Tuning an antibody Fv against a Flavobacteriaceae cytoplasmic protein

The target is a cytoplasmic protein from Flavobacteriaceae, or possibly one domain of it. Its binding site spans a helical surface and the neighbouring loops, mixing aromatic, polar and charged side chains.

Target sequence: MQEPLFDHKLLIEMAWYKMPFGAHKGRFLSELPEAYYVWFRRQGFPEGKLGNYMQSVYDMKVNGIEEMLREIRRNTVNDRPVF

Starting antibody Fv: VH: EVQLVESGGGLVQPGGSLRLSCAASGFTFSDDFMNWVRQAPGKGLEWVGEIRNKYVSYTTHYAESVKGRFTISRDDSKNSLYLQMNSLKTEDTAVYYCARDFSRFGASPDGDDNESPWGQGTTVTVSS VL: DIVMTQTPLSLSVTPGQPASISCKSSQSLQDSVGINYLNWVLQKPGQSPQRLIYEASKRDSGVPDRFSGSGSGTDFTLKISRVEAEDVGVYYCMQLDLPHTFGQGTKLEIK

Predicted starting complex, target first:
């Protein structure tokens, strides 16, 4: 069995996951402003799937690799996750 | 038009209980974080607590002065916010307001012109 | 809890004159990207509170441009360039970390 650093299915889900509420409702998590993420980090990210995805996307933004999520979306247009 | 209408205030003895309600309209209530704020007679504003939406598991937060005595809940199907107040003290005497989230990030985009009105308030009096 | 300290607690201002209200927080309200989590709220006589300023300096919709907010970190100011009769009431600063806290309020009166 491979030892991937990230679950491939999880990355695709994160790439297509949209913010379900607030001022940025309907936007992909990769497209939320950094200030919005900093606010949630200060207050604590939500529990559950949304919060886990937000934390992961924030970590990718901080490390300068969030473009990977956009590339994943471009390569999976016909295989979008159902949430 | 966003409207918040509080009700359920009244006179109660120390140690008693009271349940406040807030009826919401004009925005997507189920998406919003909701707050209770109170104002004692002749005093300033004091935040009581918040309840978040279903997407973040209805997480609640409380001011230390009410923690363990007050419980915030909501019924999204009725667009209603509630404050259950137990073990009331004379210090809890105040006008109680409900309010939407105070930050721009939590407020629902469905409200008019980024409206963030508070309700008109309901009066709770705790005395012997 | 973050303590919010307002000065002065009371102002009496001649119509057309400026007013200035200071708010100091016991901890920085500024995040790593420079946003300050500070609101100004006005409660007019007999009315519910209303937000005037968010993020320290941004006016809400419908708020006249004679109101301006400034400051960062722990020191914030609300200015009214030309006070009008409709501006009477109590002004509160409010910080947005949990638990939320307010300043004591500044009562503005017309003289």
């Amino acid at each position: 069995m491979q030892e991937p650093l990230f679950d491939h299915k999880l990355l695709i889900e994160m790439a297509w996951y949209k913010m379900p509420f607030g001022a940025h409702k309907g936007r992909f998590l990769s497209e939320l402003p950094e200030a919005y993420y900093v606010w949630f980090r200060r207050q604590g990210f939500p529990e559950g799937k949304l919060g886990n995805y937000m934390q992961s996307v924030y970590d990718m933004k901080v490390n300068g690799i969030e473009e990977m999520l956009r590339e994943i979306r471009r390569n999976t247009v016909n295989d979008r996750p159902v949430f | 038009e966003v409207q918040l209408v509080e009700s359920g205030g009244g006179l109660v003895q120390p140690g008693g209980s009271l349940r406040l309600s807030c009826a919401a309209s004009g925005f997507t209530f189920s998406d919003d974080f909701m707050n209770w704020v109170r104002q004692a007679p002749g005093k300033g504003l004091e935040w009581v607590g918040e309840i978040r939406n279903k997407y973040v598991s209805y997480t609640t937060h409380y001011a230390e002065s009410v923690k363990g005595r007050f419980t915030i809940s909501r019924d999204d199907s009725k667009n209603s916010l509630y404050l259950q107040m137990n073990s009331l003290k004379t210090e809890d005497t105040a006008v109680y307001y409900c309010a939407r989230d105070f930050s721009r990030f939590g407020a629902s985009p469905d409200g008019d012109d980024n409206e963030s009105p508070w309700g008109q308030g309901t009066t709770v009096t705790v005395s012997s | 809890d973050i303590v919010m300290t307002q000065t002065p607690l009371s102002l009496s201002v001649t119509p057309g004159q400026p007013a200035s209200i200071s708010c100091k927080s016991s901890q920085s309200l500024q995040d790593s990207v420079g946003i300050n989590y500070l609101n100004w709220v006005l409660q007019k006589p007999g009315q519910s509170p209303q937000r005037l300023i968010y993020e320290a300096s941004k006016r809400d919709s419908g708020v006249p441009d004679r109101f301006s907010g400034s400051g960062s970190g722990t020191d914030f100011t609300l200015k009214i360039s030309r006070v009008e009769a409709e501006d009477v009431g109590v002004y509160y600063c409010m910080q947005l970390d949990l638990p939320h806290t307010f300043g004591q309020g500044t009562k503005l009166e017309i003289k």

Binder residues carry H: for the heavy chain or L: for the light chain, and target residues have no prefix. Numbering is sequential along each chain and follows no antibody scheme. All structures here are predicted, and effects on binding are computed from them, not measured. Each round mutates the reference, the best design so far, which is initially the starting Fv.

Q: The first round pairs H:Asn53Leu with L:Leu98His. H:Asn53 rests against Phe21, while L:Leu98 only grazes Gln43. True or false: these mutations change predicted binding very little.

A: False; predicted binding deteriorates sharply. The variant cannot be placed reliably on the target, so its contacts offer no explanation, and either mutation could be responsible.

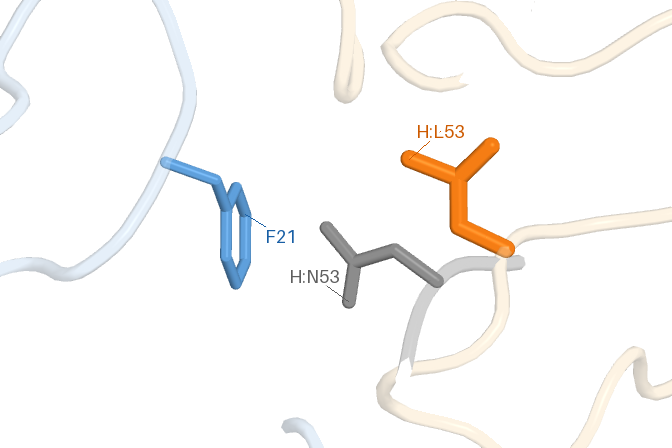
H:Asn53Leu is shown beside Phe21, with the old side chain gray, the new one orange and the target blue. Here and below, any dashes link polar atoms that lie close in one sampled model; some don't hold up in repeat predictions, and the text doesn't count them.

Q: H:Ser103 lies against Trp39. H:Phe105 contacts Ala35, Tyr36 and Trp39, and its backbone hydrogen bonds to Ala23 and Tyr36. Do H:Ser103Tyr and H:Phe105Asp undermine what the reference does well?

A: Yes, they are predicted to undermine it severely, leaving no dependable pose. A carboxylate may suit this aromatic patch poorly, or tyrosine may crowd Trp39, but the effects are not separated.

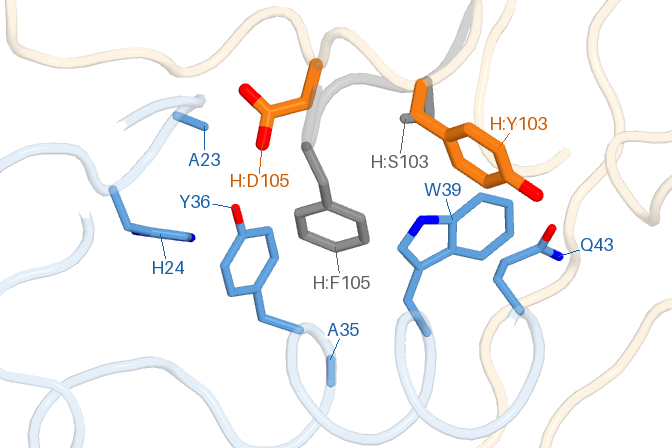
H:Phe105Asp and H:Ser103Tyr are overlaid on the earlier pose near Ala35, Tyr36 and Trp39.

Q: H:Asp31 touches Phe21 and forms a salt bridge with Lys25. Is the interaction likely to be reinforced by H:Asp31Lys?

A: No, it is likely to be greatly weakened, and no convincing complex emerges. Reversing the charge plausibly turns attraction to Lys25 into repulsion.

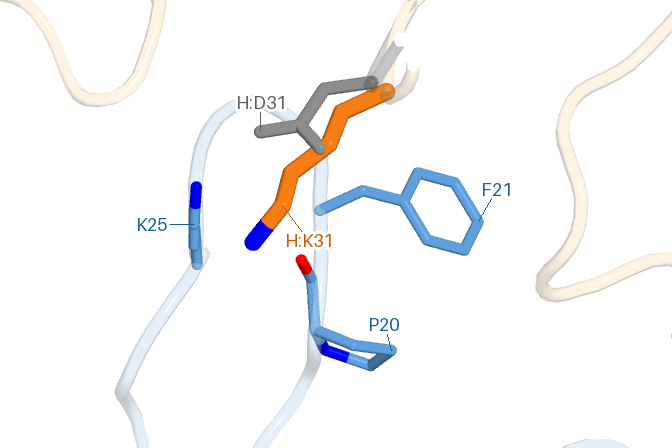
H:Asp31Lys is overlaid on the earlier pose beside Pro20, Phe21 and Lys25.

Q: L:Val33 sits against Glu34 and Ala35, and L:Leu96 against Trp39. Identify the impact of L:Val33Phe with L:Leu96Tyr on binding strength.

A: Predicted binding strength decreases, and the binder's placement becomes uncertain. One or both rings may be too bulky to fit against the helix.

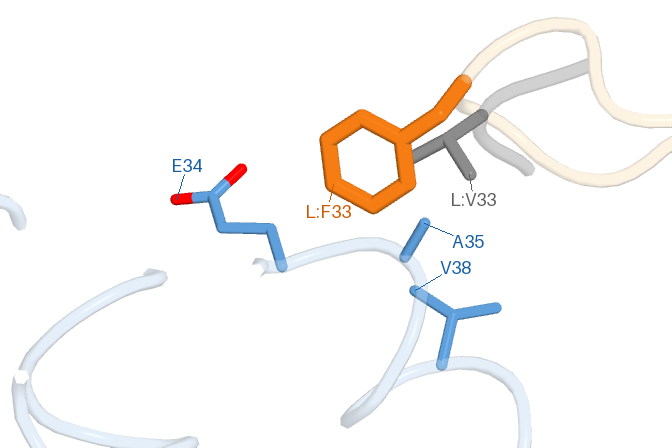
L:Val33Phe appears with Glu34, Ala35 and Val38.

Q: H:Phe105 lies across Ala35, Tyr36 and Trp39, and L:Ile35 also meets Ala35. True or false: H:Phe105Trp with L:Ile35Trp changes predicted binding very little.

A: True, so the reference stays. H:Trp105 keeps the earlier packing and backbone hydrogen bonds and also reaches His24, while L:Trp35 still meets Ala35. These positions seem to tolerate larger hydrophobic groups without a net benefit.

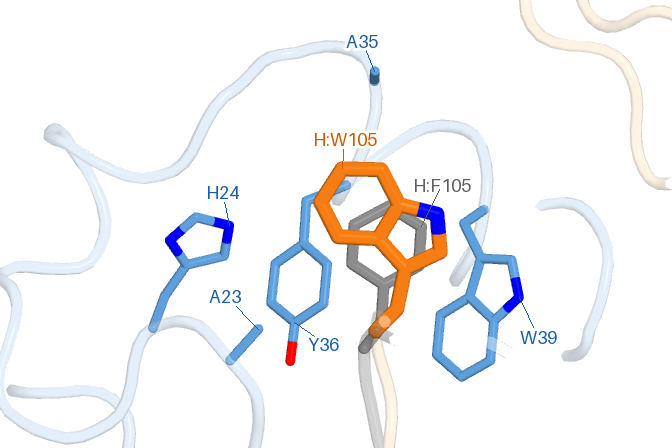
H:Phe105Trp is drawn among Ala23, His24, Ala35, Tyr36 and Trp39.

Q: L:Tyr37 leans on Trp39. Does L:Tyr37Phe undermine the reference's modelled hold on the target?

A: No, it keeps pace in the prediction, though it is not adopted. Phenylalanine still meets Trp39, suggesting that the ring matters more than the hydroxyl. Elsewhere, the backbone hydrogen bond between H:Phe105 and Ala23 disappears at no evident cost.

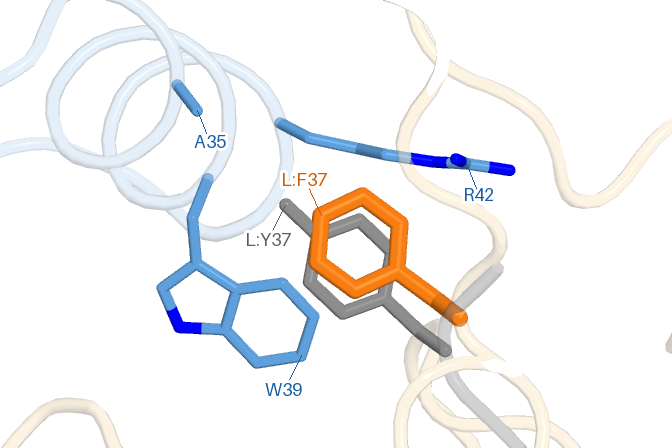
L:Tyr37Phe is shown with Ala35, Trp39 and Arg42.

Q: H:Ala107, in CDR-H3, just brushes Gly22 and Ala23. Is the interaction likely to be reinforced by H:Ala107Val?

A: Yes, it is likely reinforced, and this variant becomes the reference. Valine still only brushes those residues, and H:Phe105 loses its backbone bond to Ala23, so the contacts do not explain the gain. A branched side chain might restrict the loop to a useful shape.

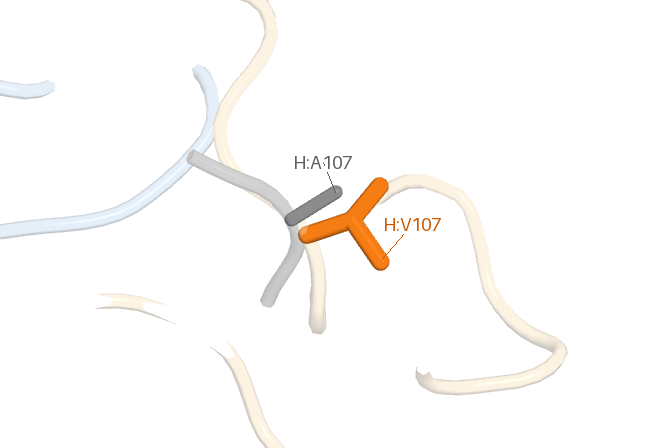
H:Ala107Val is shown with no target residue close enough to draw.

Q: H:Asp31 contacts Phe21 and pairs with Lys25, while L:Asp97 lies against Arg42 and forms a salt bridge with it. Identify the impact of H:Asp31Met with L:Asp97Ile on binding strength.

A: Computed binding strength falls steeply, with no trustworthy pose. Both mutations replace the acidic partner of a basic target residue with a hydrophobic group. Lost charge pairing is a likely cause, although this round cannot divide the blame.

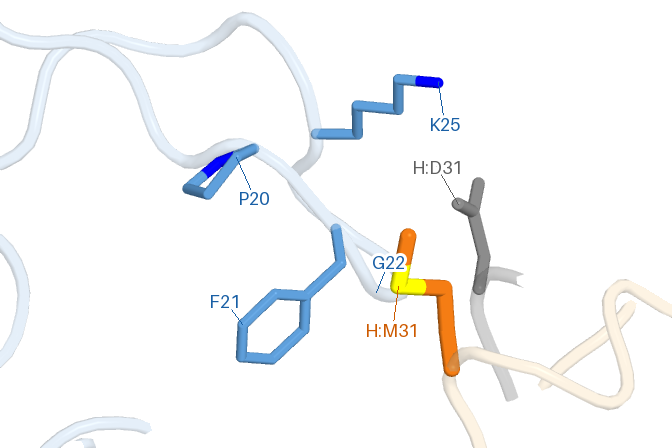
H:Asp31Met appears near Pro20, Phe21, Gly22 and Lys25.

Q: In the current reference, L:Val33 touches Glu34, Ala35 and Val38. True or false: L:Val33Leu changes predicted binding very little.

A: True, and valine is retained. Leucine covers the same residues, so either aliphatic side chain appears adequate for this part of the helix.

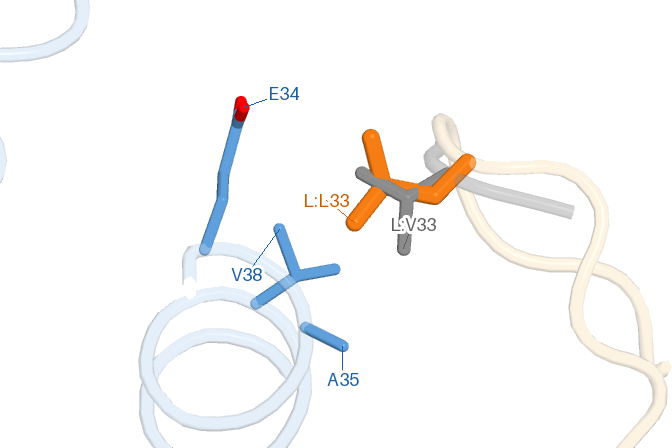
L:Val33Leu is drawn against Glu34, Ala35 and Val38.

Q: H:Arg52 hydrogen bonds to Gln43, and L:Asp97 has its salt bridge with Arg42. Do H:Arg52Tyr and L:Asp97Thr undermine what the reference does well?

A: Yes, modelled binding suffers greatly. H:Tyr52 both contacts and hydrogen bonds to Gln43, while L:Thr97 touches Arg42 without the salt bridge. H:Val56 also loses contact with Phe21. Staying near the same partners apparently cannot replace the original chemistry at one or both positions.

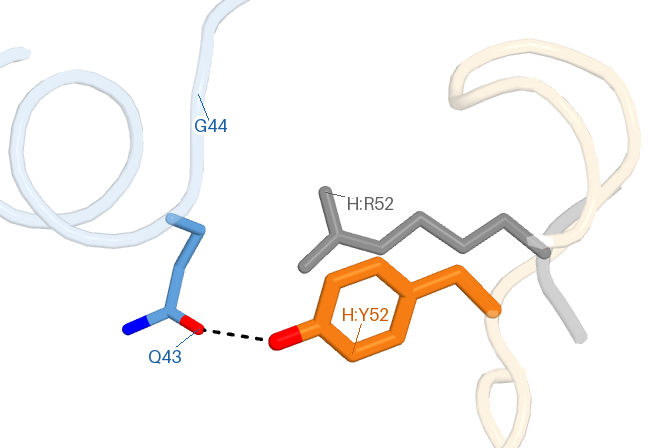
H:Arg52Tyr is shown beside Gln43 and Gly44.

Q: In CDR-H2, H:Tyr55 covers Pro20 and Phe21, and H:Val56 touches Phe21 and Pro46. Is the interaction likely to be reinforced by H:Tyr55Pro with H:Val56Ala?

A: No, it is likely left about as it is, and the reference stands. H:Pro55 still covers Pro20 and Phe21, while H:Ala56 keeps only Pro46. H:Arg52 trades its bond to the Gln43 side chain for bonds to the backbone of Gln43 and Gly44, and H:Ser57 gains one to the Glu47 backbone. These polar gains may offset the reduced packing.

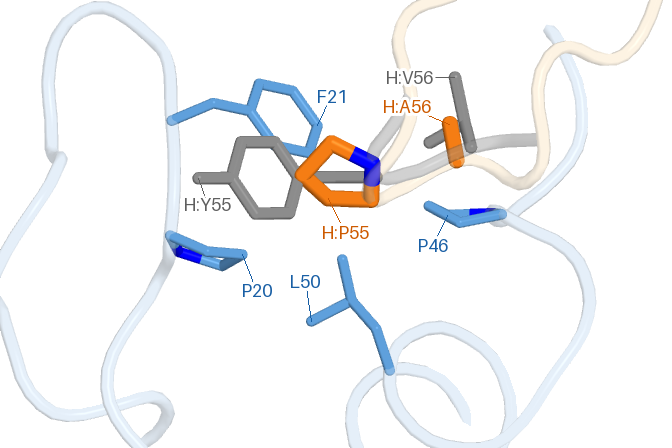
H:Tyr55Pro and H:Val56Ala appear with Pro20, Phe21, Pro46 and Leu50.

Q: L:Leu29 and L:Gln30 make only glancing contact with Arg42. Identify the impact of L:Leu29Asp with L:Gln30Glu on binding strength.

A: Binding strength is expected to decrease. The L:Glu30 backbone hydrogen bonds to Arg42, but L:Asp29 remains marginal and neither acid forms a salt bridge. Packing is lost between L:Tyr37 and Arg42, and between H:Pro109 and Ala23. The added charges may disturb the fit without finding partners of their own.

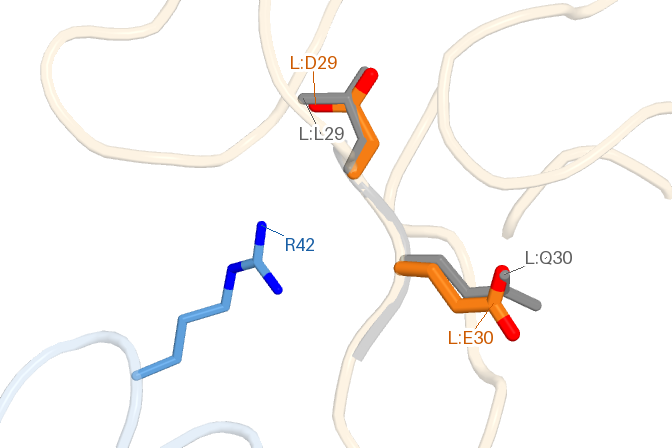
L:Gln30Glu and L:Leu29Asp are drawn near Arg42.

Q: H:Val56 contacts Phe21 and Pro46, and L:Leu29 skims Arg42. True or false: H:Val56Ala with L:Leu29His changes predicted binding very little.

A: False; predicted binding improves, and both mutations join the reference. H:Ala56 keeps only Pro46, and L:His29 still skims Arg42. H:Arg52 now rests against Gln43 and moves its hydrogen bonding from that side chain to the backbone of Gln43 and Gly44. The same switch accompanies the earlier variant containing H:Val56Ala, so alanine may permit it. That variant shows no net gain, however, and neither mutation can take sole credit here.

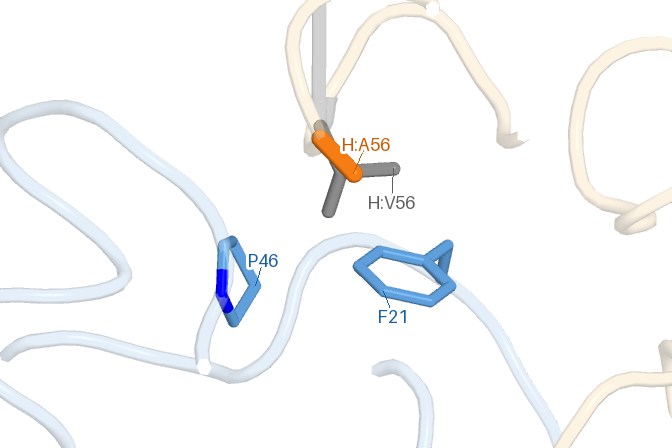
H:Val56Ala is shown with Phe21 and Pro46.

Q: H:Arg52 now lies on Gln43 and bonds to the backbone of Gln43 and Gly44. Does H:Arg52Tyr alone undermine what the reference does well?

A: Yes, it is predicted to undermine it badly, and the pose becomes unreliable. Arginine's flexible reach and multiple hydrogen bond donors probably suit the carbonyls at this helix end better than a rigid phenol does.

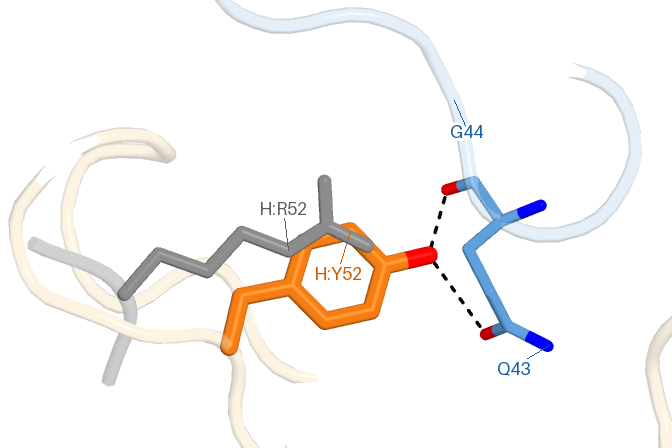
H:Arg52Tyr appears next to Gln43 and Gly44.

Q: L:Tyr37 contacts Trp39 and Arg42, and the L:Leu96 backbone hydrogen bonds to Gln43. Is the interaction likely to be reinforced by L:Tyr37Phe with L:Leu96Lys?

A: No, it is likely much weaker, with no well-defined complex. Since L:Tyr37Phe alone is tolerated in an earlier reference, suspicion falls on the lysine, which could bring positive charge near Trp39 and Arg42. It is not tested alone, so this remains an inference.

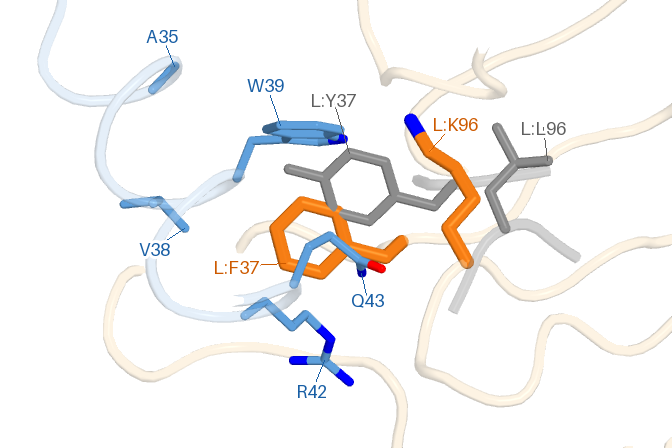
L:Tyr37Phe and L:Leu96Lys are drawn with Ala35, Val38, Trp39, Arg42 and Gln43.

Q: L:Asp97 sits against Arg42 and pairs with its charge. Identify the impact of L:Asp97Ile alone on binding strength.

A: Predicted binding strength drops sharply. Isoleucine still touches Arg42 but cannot form the salt bridge. Arg42 also loses its contact with L:Tyr37 and its bond to the L:Gln30 backbone, and H:Pro109 parts from Ala23. Aspartate probably holds Arg42 in place for its other partners, which fits the poor showing of every variant that replaces it.

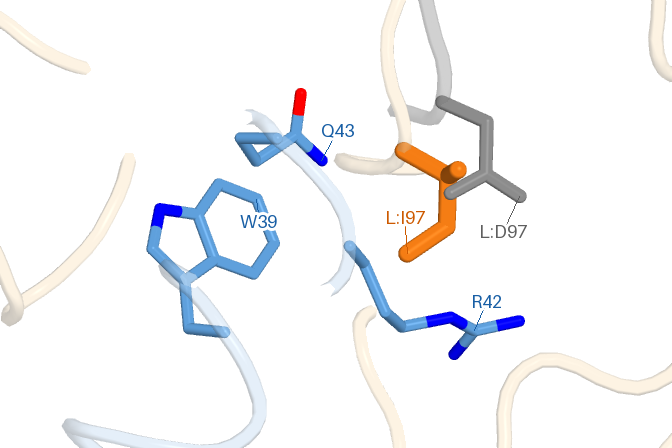
L:Asp97Ile is shown near Trp39, Arg42 and Gln43.

Q: H:Ala56 touches only Pro46. True or false: H:Ala56Trp changes predicted binding very little.

A: False; predicted binding improves, and tryptophan is carried forward. It nestles against Phe21, Phe40, Phe45 and Pro46 and hydrogen bonds to the backbone of Gly44 and Phe45. H:Tyr55 gains contact with Leu50 and a backbone bond to Glu47, while H:Arg52 regains the Gln43 side chain and releases Gly44. Filling this aromatic hollow apparently outweighs losing both the H:Asp31 salt bridge to Lys25 and the H:Phe33 contact with Phe21.

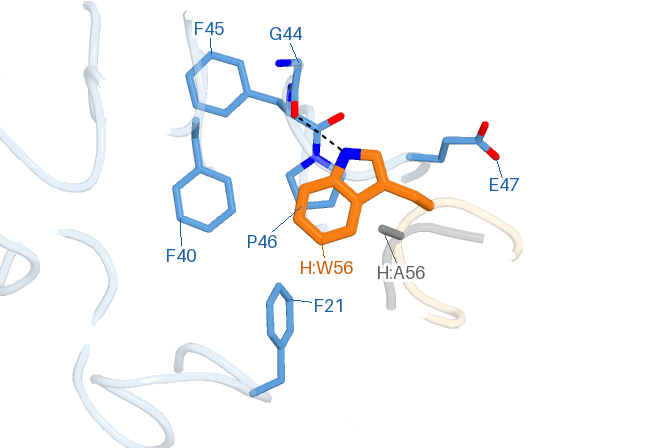
H:Ala56Trp is drawn among Phe21, Phe40, Gly44, Phe45, Pro46 and Glu47.

Q: H:Tyr55 spans Pro20, Phe21 and Leu50, and its backbone bonds to that of Glu47. Does H:Tyr55Ser undermine what the reference does well?

A: Yes, computed binding is far poorer, so tyrosine stays. Serine keeps Phe21 and the Glu47 bond but misses Pro20 and Leu50. Hydrogen bonds between H:Trp56 and Phe45 and between L:Ser28 and Arg42 also vanish, although H:Val107 gains a backbone bond to Gly22. This position probably needs nonpolar surface, which the proline tolerated earlier also supplies.

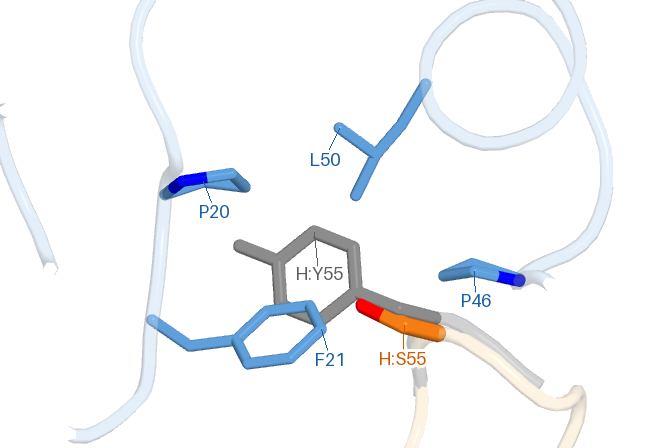
H:Tyr55Ser appears with Pro20, Phe21, Pro46 and Leu50.

The best design overall carries H:Ala107Val, L:Leu29His and H:Val56Trp, the last reached by way of alanine. Its interface is modelled with confidence, and it is predicted to bind far better than the starting Fv.

Final design: VH: EVQLVESGGGLVQPGGSLRLSCAASGFTFSDDFMNWVRQAPGKGLEWVGEIRNKYWSYTTHYAESVKGRFTISRDDSKNSLYLQMNSLKTEDTAVYYCARDFSRFGVSPDGDDNESPWGQGTTVTVSS VL: DIVMTQTPLSLSVTPGQPASISCKSSQSHQDSVGINYLNWVLQKPGQSPQRLIYEASKRDSGVPDRFSGSGSGTDFTLKISRVEAEDVGVYYCMQLDLPHTFGQGTKLEIK

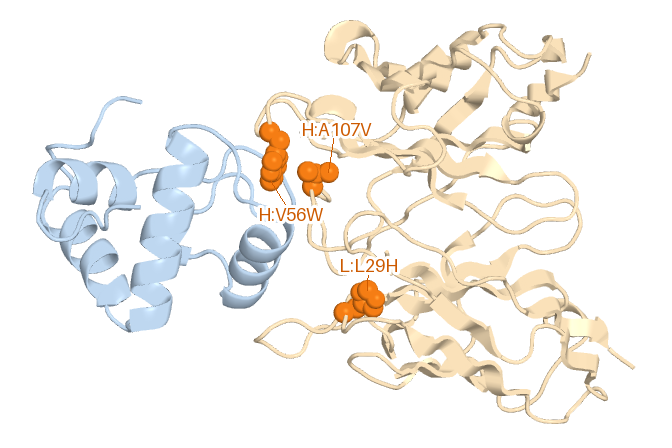
The whole final complex shows the target in pale blue, the binder in pale orange and the side chains that differ from the start as orange spheres.

The predictions favor a binder that covers the target's hydrophobic patch around Phe21. Tryptophan at H:56 reaches Phe40, Phe45 and Pro46 while bonding to the nearby backbone, and tyrosine at H:55 extends the cover to Pro20 and Leu50. They also favor specific polar partners at the end of the helix: aspartate at L:97 for Arg42, supported by the CDR-L1 backbone, and arginine at H:52 for Gln43.

Along the helix, the favored design places aromatic rings at H:105 and L:37 against Trp39, and a modest aliphatic group at L:33 against Ala35 and Val38. Conservative swaps at these positions change little. Valine is preferred to alanine at H:107, where it touches Phe21 in the final complex.

The predictions argue most directly against removing the acid at L:97, or placing tyrosine at H:52, serine at H:55 or lysine at H:31, even though the Lys25 salt bridge itself appears dispensable. With less certainty, because the mutations come in pairs, they also disfavor an acid at H:105, extra acids at L:29 and L:30, and tyrosine or lysine at L:96.